Engineer: A tryptophan on a loop between helical stretches marks this site on a winged helix-turn-helix domain-containing protein from Parabacteroides. The binder is a nanobody.

The target sequence is: MTKGTIGLNAGTIRNLLLDGGCWSLEELKKATSLCEADLWSAIGWLARENMIQITSAKSQIAFCPGMNFSY

The starting nanobody is: EVQLVESGGGLVQAGGSLRLSCAASGSISNILGMGWYRQAPGKQRVVVASIYRGDLIRYSNSVKGRFTISRDNAKNTVYLQMNSLKPEDTAVYYCWLYDTSNNKYWGQGTQVTVSS

Computed backbone of the complex, before any changes:
């Protein structure tokens, strides 16, 4: 896994968030076919930039557009 | 290069139905997802419905229960069945496609007009 690959995967997740809704980890796995390690690396990239918001409610994690997300 | 061609738009009275089709052709690599967004005059684009790998389907709240997205993988075609149409659904509807290389494509759009 390279820095370039993480950036590409981050771009993929960002494109999924364009619908304005929240996604579960399972939905991201299904849509991208990425393993959890690759997903979390890309999510970390997006979270560092505030492009993604990671929320936890009732022990369920959701990934939503963050404060810096632009459509 | 990928081309998307929408069809099925038109004029319909409120309460009516339309079925949109979007056929993808060209050098199609692995498809991540296909779907529809709409844009009314003077308004921002709004994602309406999406279908992704593993038959993961997502709808905007404004169309849930009224619109149904489906696809024919053999034809690289996605459909949007629009029932119980309202004047608020009036917009140009664009088909879109994302591939696994983060390429995005969209068509020219098809007008849907719902009269009261």
């Amino acid at each position: 896994m390279t820095k370039g690959t993480i950036g590409l995967n981050a771009g993929t997740i960002r494109n999924l968030l364009l619908d304005g809704g929240c996604w579960s980890l399972e939905e991201l796995k299904k849509a991208t076919s990425l393993c959890e390690a690759d997903l979390w690396s890309a999510i970390g990239w997006l979270a560092r930039e505030n492009m993604i918001q990671i929320t936890s409610a009732k022990s369920q994690i959701a990934f939503c557009p963050g404060m810096n997300f632009s459509y | 290069e990928v081309q998307l061609v929408e069809s099925g738009g038109g004029l319909v009275q409120a309460g009516g139905s339309l079925r949109l089709s979007c056929a993808a052709s060209g050098s199609i690599s692995n498809i991540l997802g296909m779907g529809w967004y709409r844009q009314a005059p003077g308004k921002q684009r709004v994602v309406v419905a999406s279908i992704y790998r593993g038959d993961l389907i997502r709808y905007s709240n404004s169309v849930k229960g009224r619109f149904t997205i489906s696809r024919d993988n053999a034809k690289n075609t996605v459909y949007l069945q629009m029932n119980s149409l309202k004047p608020e659904d009036t917009a140009v509807y664009y088909c879109w496609l994302y591939d696994t290389s983060n390429n995005k494509y969209w068509g020219q759009g098809t007008q849907v007009t719902v009269s009261s």

Numbering runs sequentially along each chain, with no antibody scheme. How do the two meet?

Analyst: Every structure and every shift in binding here is computed, and none is measured. That tryptophan, target W23, lies against Y52, L56 and R58 of the binder's CDR2. R58 also forms salt bridges with target D19 and E27 and a hydrogen bond to the target's C22 backbone. Binder R53 reaches target A31, T32 and S33, while framework V47 rests on target D19. L32 of CDR1, with Y98 and N102 of CDR3, covers the target's helical surface from L8 to L18.

Engineer: Call the best design so far the parent. What does L56H do in CDR2?

Analyst: It is predicted to impair binding, so the parent stays. Histidine lies against target W23 and E27 just as leucine does, so the contacts don't explain the loss. Perhaps a polar ring suits that surface less well.

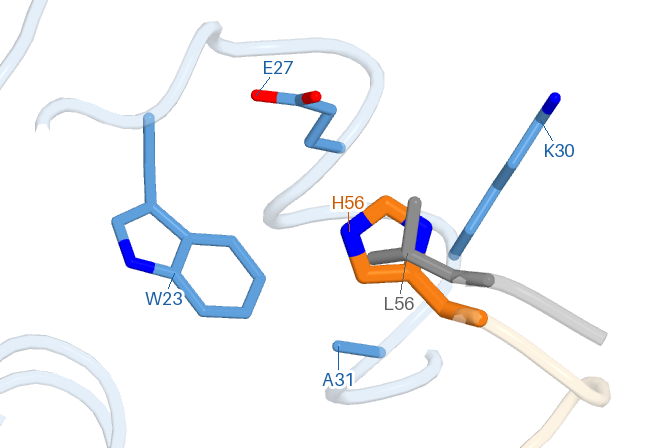
L56H is shown with target W23, E27, K30 and A31, the old side chain in gray, the new in orange and target residues in blue. Throughout, dashed lines are the polar contacts of just the one model drawn; a bond that most other predictions lack is treated as absent in the text.

Engineer: What about R58Q in CDR2 with K104S in CDR3?

Analyst: That mutant comes out far behind in the prediction, with no reliable placement on the target. Glutamine lacks the charge that pairs R58 with target D19 and E27, while K104 only grazes target N15 and L18. I suspect the arginine loss, though the changes aren't separated.

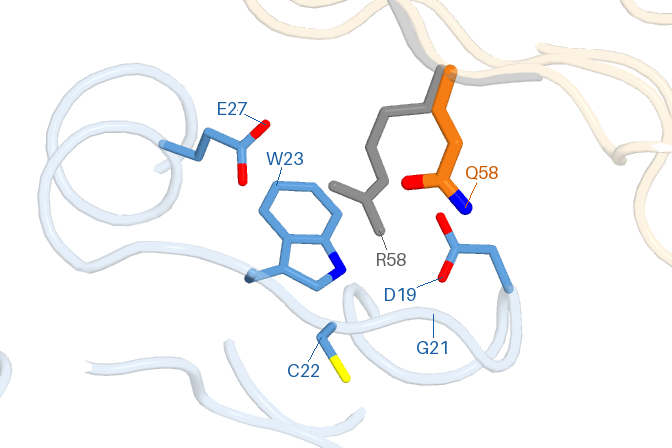
R58Q is laid onto the parent's pose beside target D19, C22, W23 and E27.

Engineer: And I57T in CDR2 with S101L in CDR3?

Analyst: The modelled interface improves, and this becomes the parent. Neither residue at binder position 57 keeps a steady contact, and L101 just brushes target L8, which serine doesn't. Elsewhere, binder K104 gains a hydrogen bond to target N15, and binder L32 leaves target L16. The benefit may be indirect, and neither change can claim it alone.

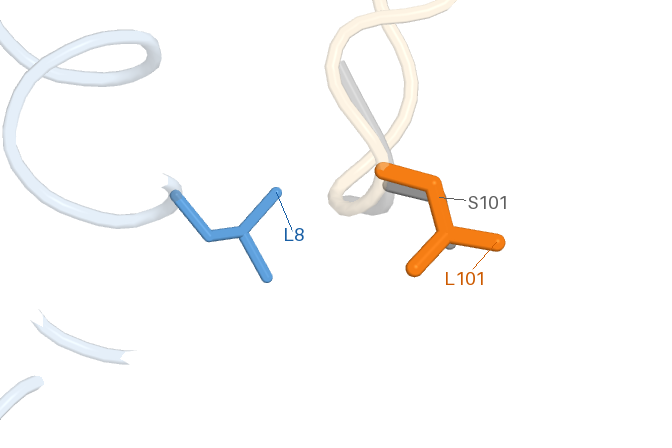
S101L is shown near target L8.

Engineer: How does R58Y fare with N102R in CDR3?

Analyst: The pair is predicted to impair binding severely, and no dependable pose emerges. Tyrosine can't make the salt bridges of R58. In the parent, N102 sits against target G11 and hydrogen-bonds to target T12 and the L8 backbone, a close fit that a long arginine may not manage. Either change could be responsible.

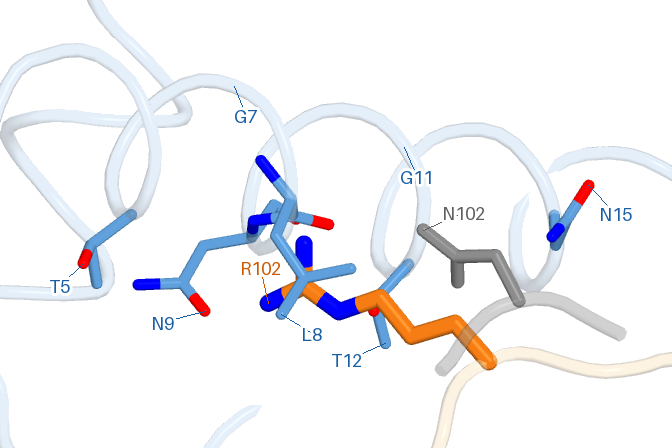
N102R is laid onto the parent's pose near target L8, G11, T12 and N15.

Engineer: Suppose the changes are R53K in CDR2 and L101R in CDR3.

Analyst: Predicted binding is about the same, so neither is kept. K53 retains the hydrogen bond to target S33 but gives up arginine's contacts with target A31 and T32. R101 skims target L8 as leucine does, and binder L32 regains target L16. Those two arginine contacts appear dispensable in this combination.

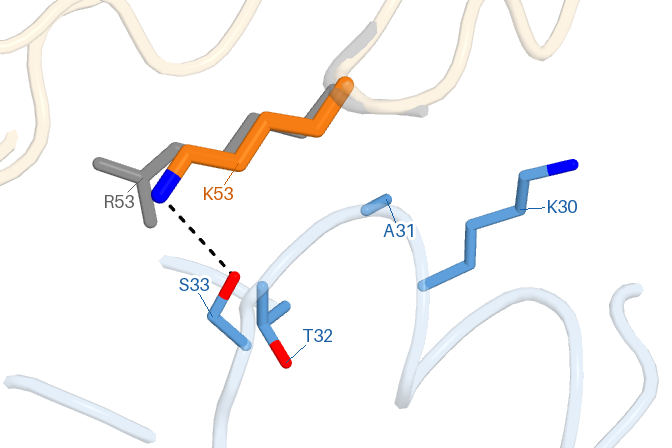
R53K is shown with target K30, A31, T32 and S33.

Engineer: What happens with R53Y and R58L, both in CDR2?

Analyst: The modelled interface deteriorates sharply, and the nanobody adopts a different pose. Y53 has no lasting contact, and L58 lies against target P65, M67 and Y71 instead of the acidic pair. Removing both arginines plausibly takes away polar contacts that position the loop.

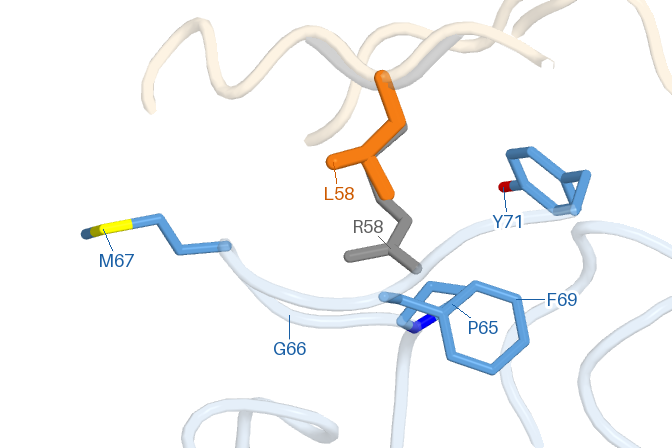
R58L is shown by target P65, M67 and Y71, with the parent laid onto the new pose.

Engineer: Does L56H behave differently on the current parent?

Analyst: It comes out behind in the prediction again. Here leucine touches target K30 as well as W23 and E27, and histidine keeps only the latter two. Binder L32 recovers target L16, but the mutant still trails. Two backgrounds now suggest that leucine fits better.

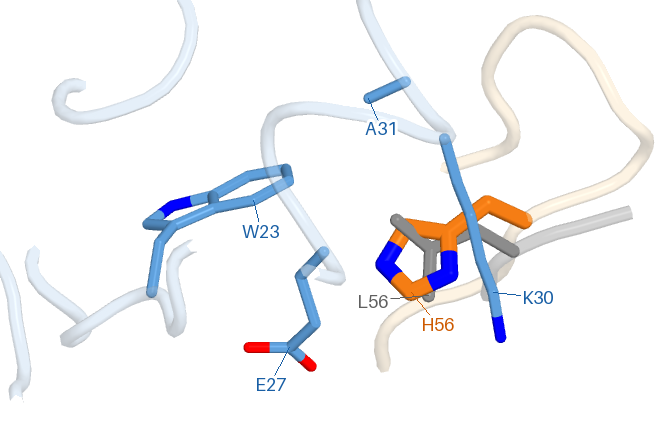
L56H is shown among target W23, E27, K30 and A31.

Engineer: And L56R at the same position?

Analyst: This too is predicted to impair binding. R56 keeps target W23 and gains salt bridges to target D19 and E27, plus a hydrogen bond to the C22 backbone. Binder S50 and Y52 also gain bonds to target D19. However, binder R58 loses its bond to target C22, binder Y52 leaves target A31, and binder R53 releases target S33. The new arginine seems to compete for partners that R58 already serves.

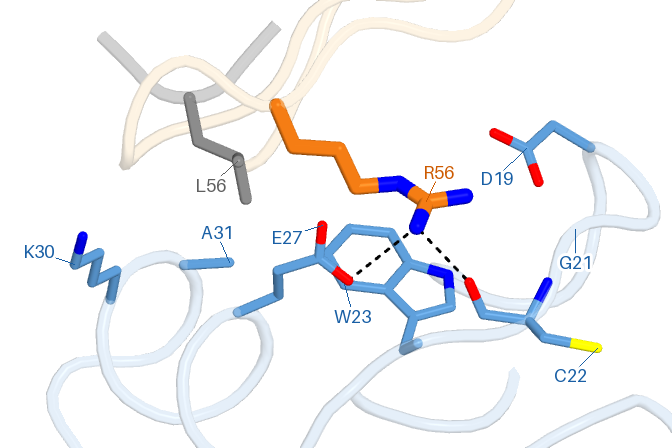
L56R is shown with target D19, C22, W23 and E27.

Engineer: What of Y52E in CDR2 with L101F in CDR3?

Analyst: The mutant falls far behind in the prediction and has no trustworthy pose. The parent's Y52 covers target L16, W23 and A31, a nonpolar patch where burying glutamate's charge should be costly. L101 has only a glancing contact with target L8, so Y52E is the likelier cause, though it isn't isolated.

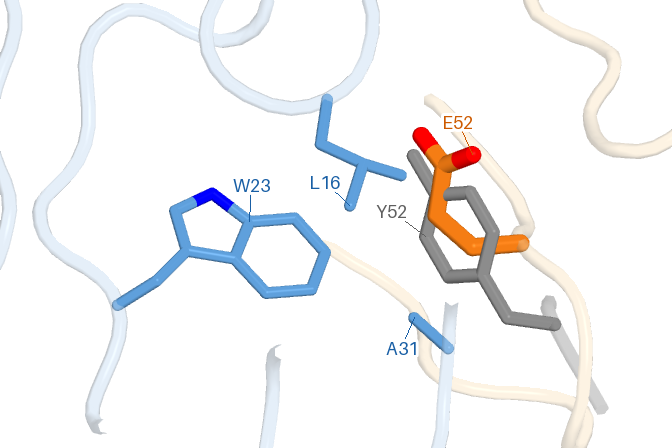
Y52E is shown against target L16, W23 and A31.

Engineer: Take L32I in CDR1 together with R58Y.

Analyst: The modelled interface deteriorates greatly. I32 only brushes target T12, L16 and A31, where leucine rests against T12. Y58 touches target D19 but has neither the salt bridges nor the backbone bond. Binder L56 also loses target W23, and new hydrogen bonds from binder Y52 and Y98 don't make up the difference. Every mutant so far without a positive charge at 58 fares very poorly, although each carries a second change.

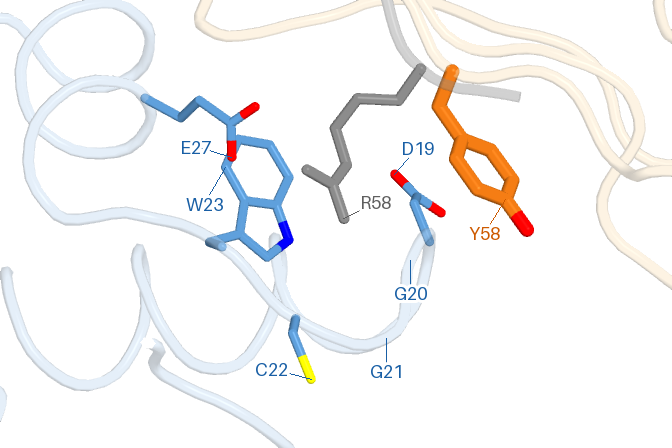
R58Y is shown near target D19, C22, W23 and E27.

Engineer: How about R53L in CDR2 and Y98L in CDR3?

Analyst: Together they are predicted to improve binding, and both pass into the parent. L53 gives up arginine's hydrogen bonds to target T32 and S33 and nestles against target A31 and T32. L98 lies on target N15, as tyrosine does. Leucine may suit the methyl groups of alanine and threonine, but the gain belongs to the pair.

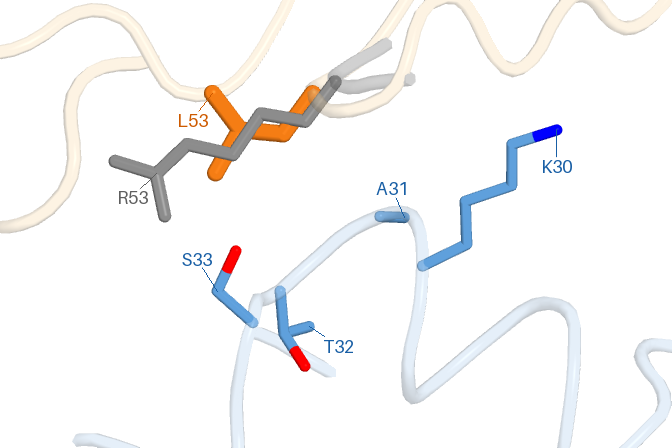
R53L is shown beside target K30, A31, T32 and S33.

Engineer: What do G54N and R58K do in CDR2?

Analyst: They come out about level in the prediction, so the parent stands. Glycine scarcely reaches target K30, whereas N54 lies against it and hydrogen-bonds to its backbone and to target S33. K58 keeps target C22, W23 and E27 but loses the salt bridge to D19. A gain and a loss may be cancelling.

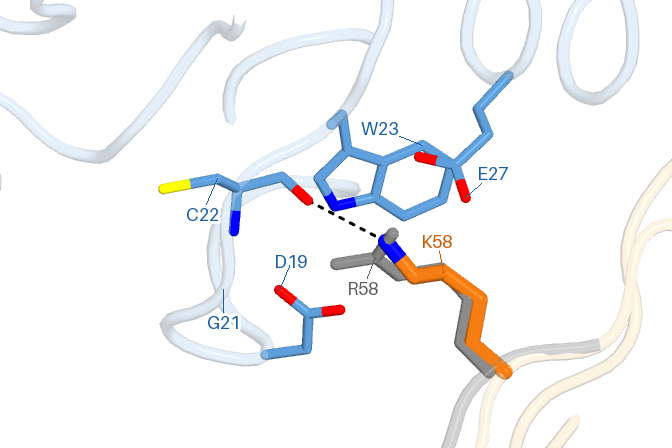
R58K is shown with target D19, C22, W23 and E27.

Engineer: And G54N alone?

Analyst: It comes out ahead in the prediction and is carried forward. N54 makes the same bonds to target K30 and S33. As in the double mutant, binder L53 gains a backbone-to-backbone hydrogen bond with target A31, while binder L32 leaves target T12. This isolates the benefit of asparagine and implies that R58K offsets it, probably because lysine bridges only one of the two acids.

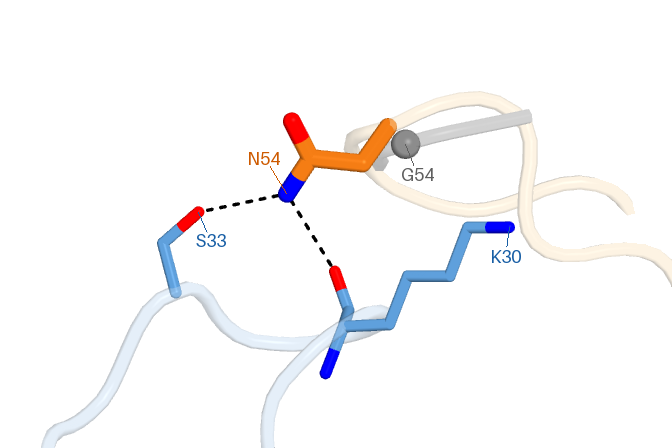
G54N is shown with target K30 and S33.

Engineer: In CDR3, what follows from L98I with L101W?

Analyst: The modelled interface holds about steady, and neither is adopted. I98 meets target N15 as leucine does, W101 lies more fully on target L8, and binder L32 returns to target T12. The added contact brings no evident advantage.

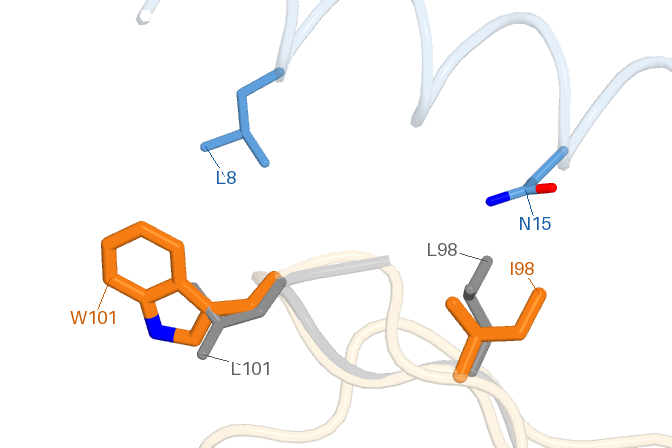
L98I and L101W are shown with target L8 and N15.

Engineer: What about K104R in that loop?

Analyst: Predicted binding is essentially unchanged, so lysine stays. Arginine trades the hydrogen bond to target N15 for packing against target N15 and L18, and its charge sits near target R14. Repulsion and the lost bond may balance the extra packing.

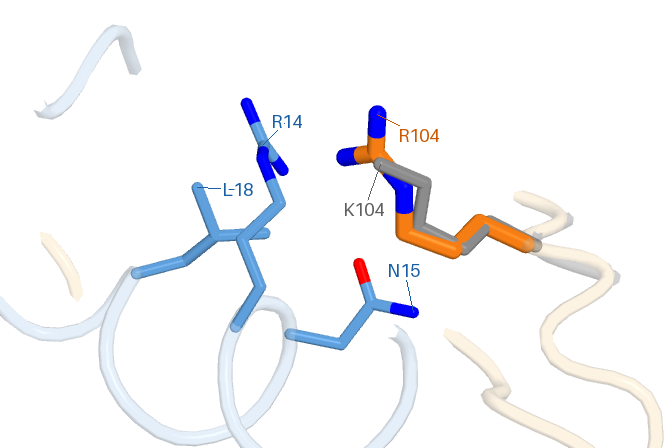
K104R is shown near target R14, N15 and L18.

Engineer: And T100Y, also in CDR3?

Analyst: It roughly ties with the parent in the prediction and isn't kept. Threonine and tyrosine both merely graze target L8, so the larger ring seems to find nothing more to hold.

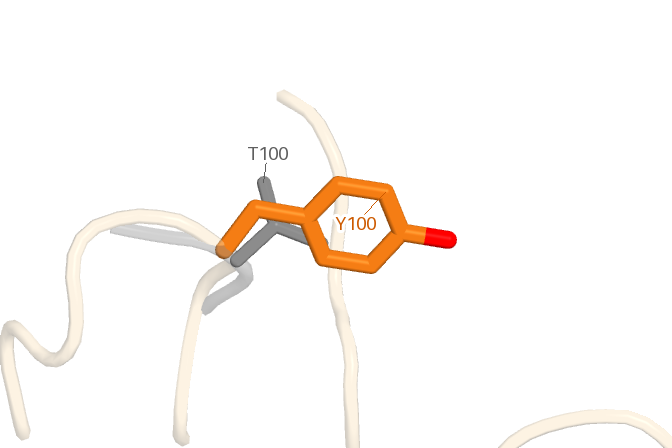
T100Y is shown with no target residue close enough to be drawn.

Engineer: How do N102G and K104D fare together in CDR3?

Analyst: They are predicted to impair binding heavily, and the parent stays. Glycine loses asparagine's hydrogen bonds to target T12 and the L8 backbone, along with its fit against G11, leaving a faint touch on target N15. D104 loses lysine's bond to N15 and has no stable partner. Even the backbone bond between binder L53 and target A31 disappears. CDR3 appears to lose much of its hold on the helix, though the two changes can't be weighed separately.

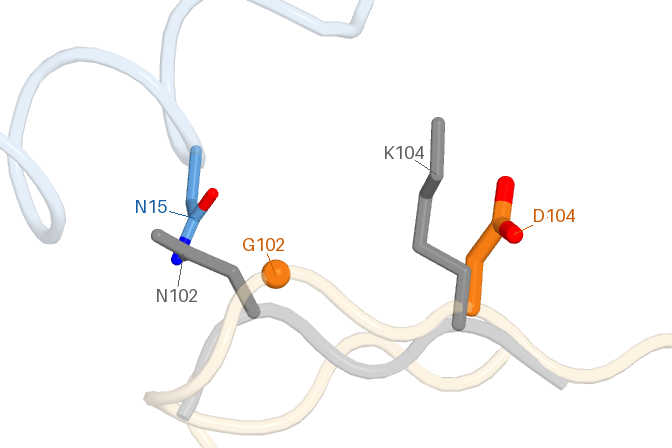
N102G and K104D are shown by target N15, with the parent laid onto the new pose.

Engineer: Which design is best overall?

Analyst: The one carrying R53L, G54N, I57T, Y98L and S101L. It comes out far ahead of the start in the prediction, with a confidently modelled interface.

Its sequence is: EVQLVESGGGLVQAGGSLRLSCAASGSISNILGMGWYRQAPGKQRVVVASIYLNDLTRYSNSVKGRFTISRDNAKNTVYLQMNSLKPEDTAVYYCWLLDTLNNKYWGQGTQVTVSS

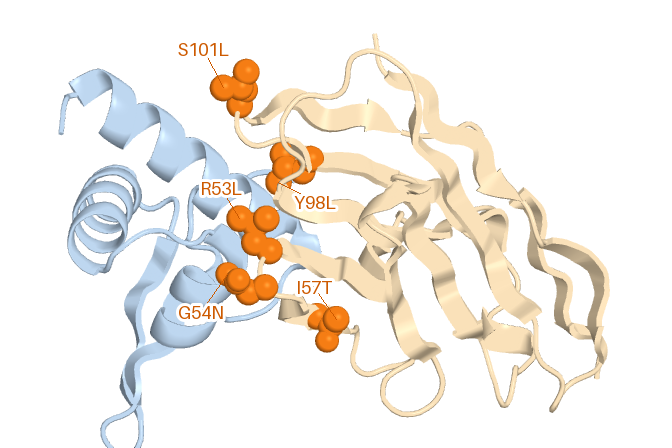
The whole complex is shown with the target pale blue, the binder pale orange and side chains that differ from the start as orange spheres.

Engineer: So what does this target want from a binder?

Analyst: The predictions favor a CDR2 built around target W23, with tyrosine at binder 52 and leucine at 56 covering nonpolar surface, and arginine at 58 bridging target D19 and E27. They favor asparagine at binder 54 for hydrogen bonds to target K30 and S33. Leucines at binder 53 and 98 help as a pair, as do T57 and L101. Along the target helix, they favor keeping the compact, polar binder N102 and either lysine or arginine at 104.

Extra bulk at binder 100 or 101 brings no predicted gain. The predictions argue against histidine or arginine at binder 56 and, on the evidence of paired changes, against an uncharged residue at 58, an acid at 52, or giving up the hydrogen bonds of 102 and 104.